The target was a DUF4358 domain-containing protein: MVLPDEFISNYYGVDVSTLDEYVFSMSETAVSAETIAILKSKDSGSTDALAASLQTVIDQKRSEMENYLPDQFQIVDKSSVHVEGNYVYLVISEHADSISQIILDGIR

The starting binder was a nanobody, numbered sequentially along its chain: QVQLQESGGGLVQAGGSLRLSCAASGRTDGIFAVGWFRQAPGKEREFVATIIWIIDFTYYTDSVKGRFTISRDNAKNTVYLQMNSLKPDDTAVYYCAAVGRKFYFGTSSEDYDYWGQGTQVTVSS

Predicted starting complex, target first:
Amino acid sequence: MVLPDEFISNYYGVDVSTLDEYVFSMSETAVSAETIAILKSKDSGSTDALAASLQTVIDQKRSEMENYLPDQFQIVDKSSVHVEGNYVYLVISEHADSISQIILDGIR
Amino acid sequence: QVQLQESGGGLVQAGGSLRLSCAASGRTDGIFAVGWFRQAPGKEREFVATIIWIIDFTYYTDSVKGRFTISRDNAKNTVYLQMNSLKPDDTAVYYCAAVGRKFYFGTSSEDYDYWGQGTQVTVSS
């Protein structure tokens, strides 16, 4: 589901007022870690803070899945936050490599 | 749930332009991305372009990059494909497709949940 702005800001600490465009989508089920977040910052000085906020997503998903859902834990454990120009993005998916490459190619 | 209707296909001379439209209806609030695919006679369906519904993020296959532009009008629930500098090799049935379950977008037809019926584009030499 696409997350509402207040949830993104309050739960993950992403200040949406610093973004030109953004989508933040997560699975509705507790048994799936699947996530796509693409954040375009207005200012390159904010990208470190945005990356730290998206790392919190990974850390929370890792903690939730570690001893309960080994397949989901593996896709979370392979995940990383990407910064490219003013974009900060995260893909947690069994298809993460291909999706991340499409995002990188589309930024250019 | 989501219905897609393509329009704007036709016959055009090489070097010409066409604009395809994809009108979405039904439960459109769940659409994550809309893409265009095409299928030439005797070939498999291939990816052309995609756009994320709520942000202006676009991605194109190499053979159309610089010639085709995908865009959206969310007030009309419509995605457009502006096709310029058309070549005979662009001749195909063009399909609109939508992603409704948020965790896939990409260049494979399996990534798309909803499909239109197609519109024929024919480019004469």

Every structure and binding outcome here came from prediction rather than measurement.

With Y to W at position 59 and K to L at position 102, the binder was predicted to hold the target far less avidly than its parent, the starting design. Binder Y59 had rested against target I102 and D105, while K102 had no steady partner. The variant could not be placed reliably, so contacts did not show which edit was responsible.

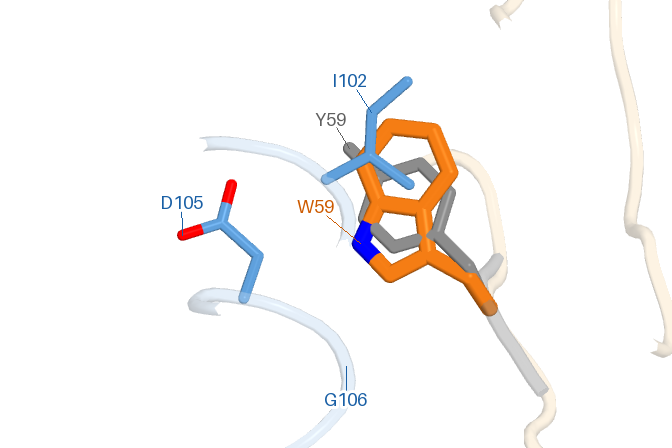
Y to W at position 59, overlaid on the parent's pose, with the old side chain gray, the new one orange, and target I102, D105 and G106 blue. These views use one predicted model apiece and draw its polar contacts as dashes; the text goes by what most predictions agree on, which may be fewer bonds.

The next step, A to S at position 33 and D to T at position 56, probably made a better binder. T56 kept the backbone hydrogen bond to target E21 without setting a negative charge beside that glutamate, a plausible source of the gain. Position 33 made no lasting contact either way, and binder F57 newly reached target Y87. This variant became the parent.

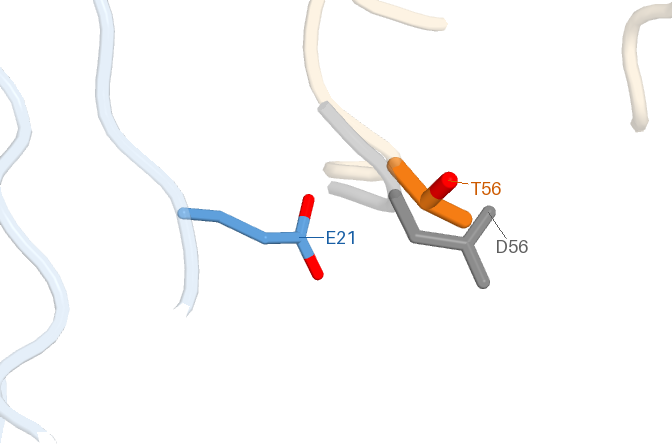
D to T at position 56, beside target E21.

Placed in that parent, I to L at position 52 and F to I at position 57 seemed favorable to predicted binding. Position 52 still only grazed target I38. I57 kept target I103 and G106, gave up Y87 and I107, and gained I38, suggesting that isoleucine suited this hydrophobic patch. Binder F105 also gained target I103, although contacts with target V2, Y22 and S27 lapsed. Both edits were kept.

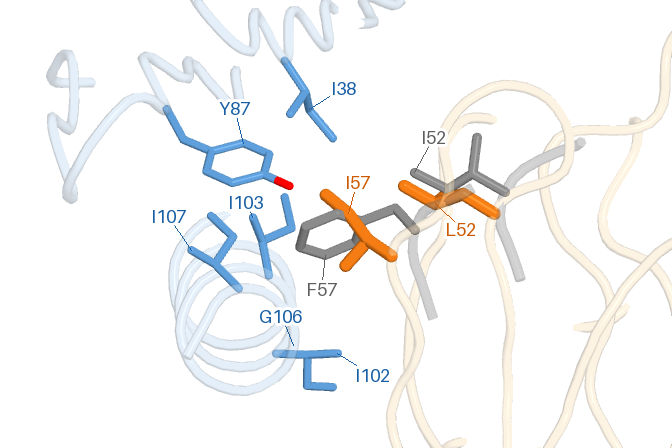
F to I at position 57 and I to L at position 52, among target I38, Y87, I103, G106 and I107.

With T to N at position 56 and T to S at position 58, engagement with the target likely remained steady. N56, also uncharged, preserved the backbone hydrogen bond to target E21, and position 58 still just brushed target G106. A new salt bridge from binder R72 to target E21 brought no evident net benefit, and the parent stayed.

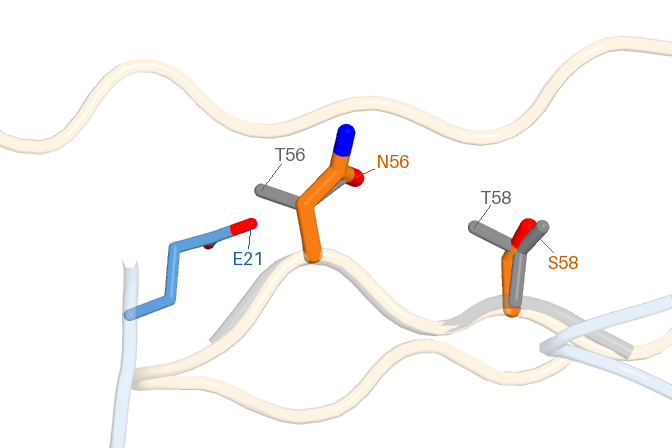
T to N at position 56 and T to S at position 58, with target E21.

After F to Y at position 32 and T to L at position 58, predicted affinity fell sharply. Binder F32 had leaned on target I36, whereas T58 had scarcely met target G106. A hydroxyl may have been unwelcome against isoleucine, but with no dependable pose and both edits present, the cause remained open.

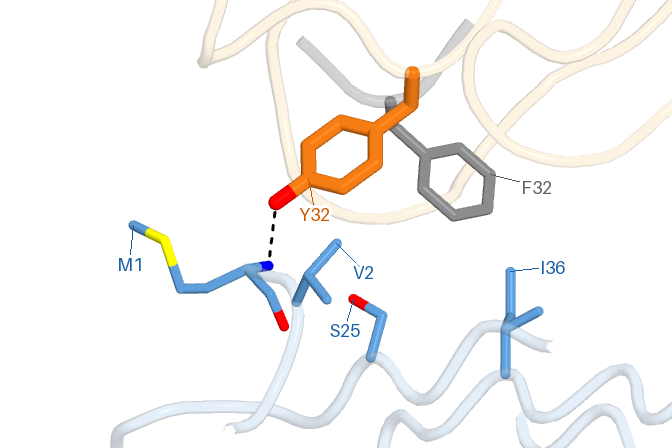
F to Y at position 32, near target M1, V2, S25 and I36.

The computed outcome for Y to K at position 59 and G to E at position 106 was a large loss against the parent. Both edits put charge near the hydrophobic target I102, which binder Y59 had covered and binder G106 had skimmed. That mismatch was a possible cause, though no trustworthy complex emerged to support it.

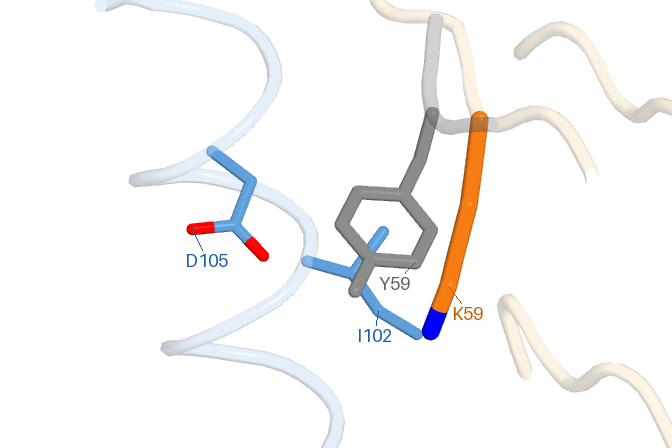
Y to K at position 59, beside target I102 and D105.

With F to L at position 103 and D to V at position 111, the modelled binder may well have bound far more avidly. L103 retained the ring's contacts with target S25, M26, E34, T35 and I36 and added a backbone hydrogen bond to E34. V111 shed a charge but remained marginal to target H95. Binder I55 gained target Y22 and V23, and I57 gained target I107, suggesting a snugger fit, although T56 lost its bond to target E21. Both edits were carried forward.

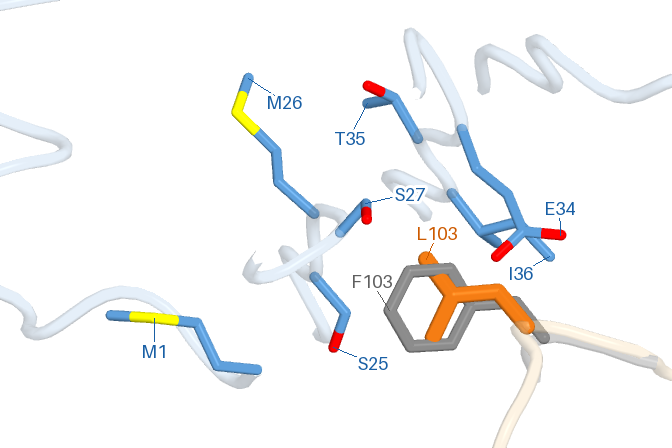
F to L at position 103, among target S25, M26, E34, T35 and I36.

In the new parent, Y to M at position 104 and F to Y at position 105 seemed highly unfavorable to predicted binding. Binder Y104 had lain against target H95 and I99, and F105 against target I102 and I103. Neither replacement held a contact, the pose shifted, and CDR2 lost some packing. The target's isoleucine-rich helix may have needed the ring at 104 or disfavored a hydroxyl at 105.

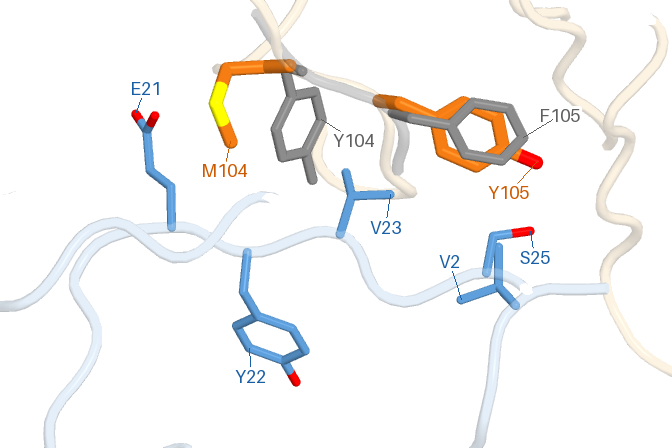
Y to M at position 104 and F to Y at position 105, with the parent overlaid on the new pose and target V2, E21, Y22, V23 and S25 drawn.

For I to L at position 54 and Y to F at position 59, engagement likely stayed level. L54 still met target V2 and V23, and F59 still met target I102 and D105, suggesting that the tyrosine hydroxyl was dispensable. Binder I55 reached target Y87 and T56 formed hydrogen bonds to target E21, but the parent was retained.

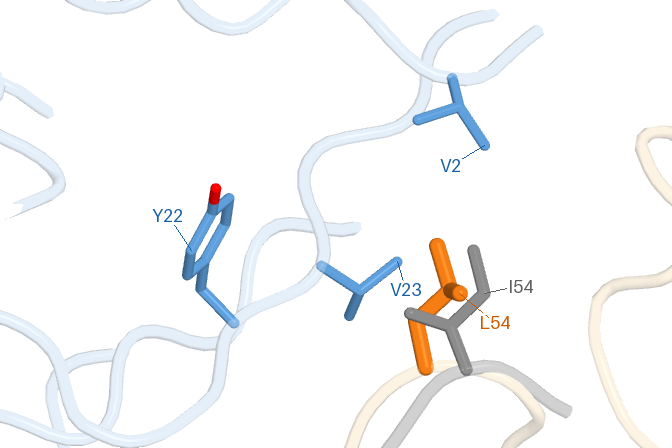
I to L at position 54, near target V2, Y22 and V23.

Given I to Y at position 54 and G to M at position 106, predicted affinity dropped steeply. Y54 kept target V2 and V23, M106 pressed on target I102, and further contacts formed elsewhere. However, binder K102 lost a salt bridge to target E94, L103 its hydrogen bond to target E34, and I55 its contact with target V23. The added bulk may have nudged the loops out of register.

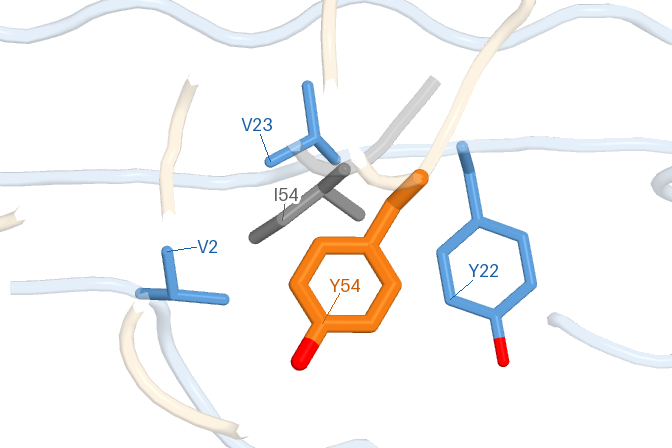
I to Y at position 54, near target V2, Y22 and V23.

Against the parent, I to A at position 55 and Y to G at position 104 gave a heavy predicted loss. Binder I55 had spanned target E21, Y22, V23 and I38, and Y104 had covered target H95 and I99. Trimming both presumably removed support from CDR2 and CDR3 at once, and no convincing pose remained.

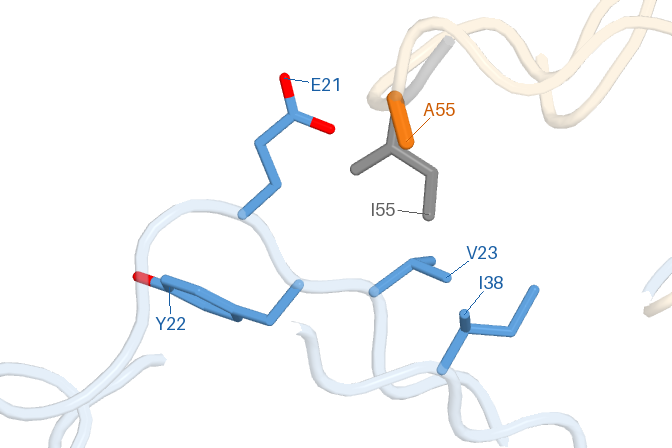
I to A at position 55, among target E21, Y22, V23 and I38.

With F to N at position 32 and Y to W at position 59, the binder was expected to bind far less avidly. Its placement was uncertain. A small amide replaced the ring that had met target S25 and I36, and a larger ring replaced the one on target I102 and D105. W59 had again accompanied a large loss, but was never tested alone.

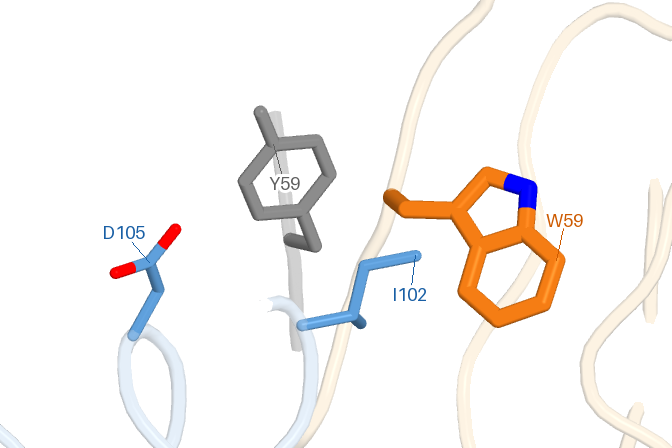
Y to W at position 59, beside target I102 and D105.

The step combining Y to G at position 59 and L to Y at position 103 probably made a worse binder. G59 lost target D105 and hardly reached I102. Y103 lost target T35 but kept the bond to E34 and added hydrogen bonds to the backbone of target M1 and M26. These apparently did not repay the lost packing.

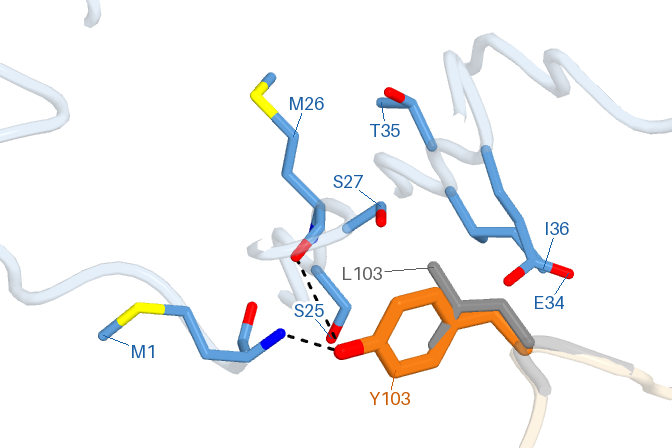
L to Y at position 103, among target M1, S25, M26, E34, T35 and I36.

In the parent, I to R at position 55 and Y to L at position 104 appeared strongly unfavorable to modelled binding. Arginine brought charge where isoleucine had met target V23 and I38, and leucine removed the ring that had covered target H95 and I99. Either could have hurt, but no reliable pose was available to tell.

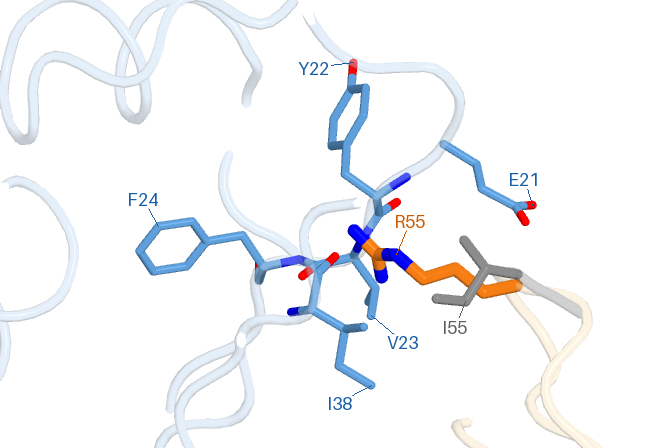
I to R at position 55, overlaid on the parent's pose, among target E21, Y22, V23, F24 and I38.

With I to V at position 57 and V to T at position 111, predicted engagement faded. V57 kept target G106 and I107 but lost I38 and I103, plausibly because it was too short. T111 lost the faint contact with target H95, while binder T56 regained its backbone bond to target E21.

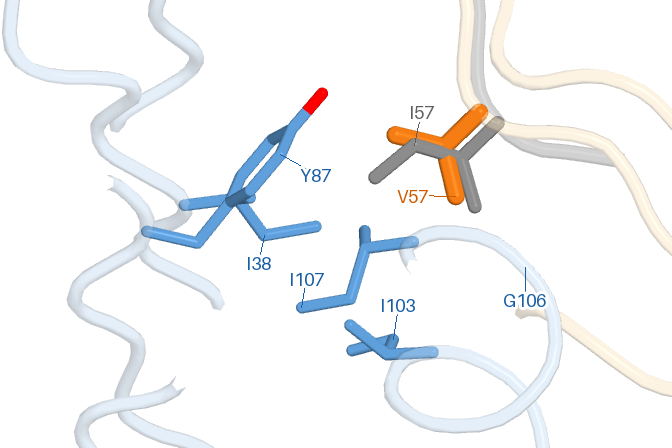
I to V at position 57, among target I38, Y87, I103, G106 and I107.

After F to L at position 105 and T to D at position 107, computed affinity decreased greatly. L105 held target I102 but lost I103, and D107 gave up threonine's light touch on target I102. Binder I57 also lost target I107, and Y59 lost target D105, suggesting a looser grip along the helix.

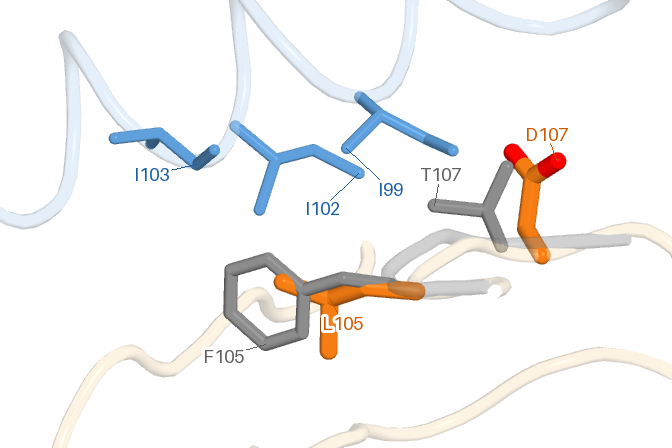
F to L at position 105 and T to D at position 107, near target I99, I102 and I103.

The best design carried S33, L52, T56, I57, L103 and V111, and was predicted, with a confident interface, to bind far better than the start: QVQLQESGGGLVQAGGSLRLSCAASGRTDGIFSVGWFRQAPGKEREFVATILWIITITYYTDSVKGRFTISRDNAKNTVYLQMNSLKPDDTAVYYCAAVGRKLYFGTSSEVYDYWGQGTQVTVSS

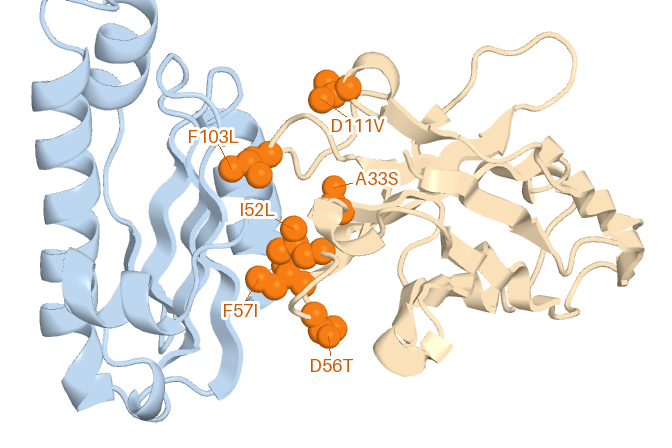
The final complex, with the target pale blue, the binder pale orange, and side chains that differed from the start as orange spheres.

The predictions favored closely sized hydrophobic side chains across the target's strands and helix, although paired edits left individual contributions uncertain. On the strand side, that meant binder F32 against target S25 and I36, isoleucine or leucine at 54 against V2 and V23, and I55 across E21 to V23 and I38. Binder L103 covered target S25, M26 and E34 to I36, with a backbone hydrogen bond to E34. Along the helix, they favored binder I57 bridging target I38 to I103, G106 and I107, tyrosine or phenylalanine at 59 on I102 and D105, Y104 on H95 and I99, and F105 on I102 and I103. The target's glutamates suited an uncharged residue at binder position 56 near E21, and binder K102 in salt bridges to E34 and E94. The predictions disfavored variants that put charge or polarity on the hydrophobic patches, shortened binder positions 55, 57, 59, 104 or 105, or added much bulk at 54, 59 or 106.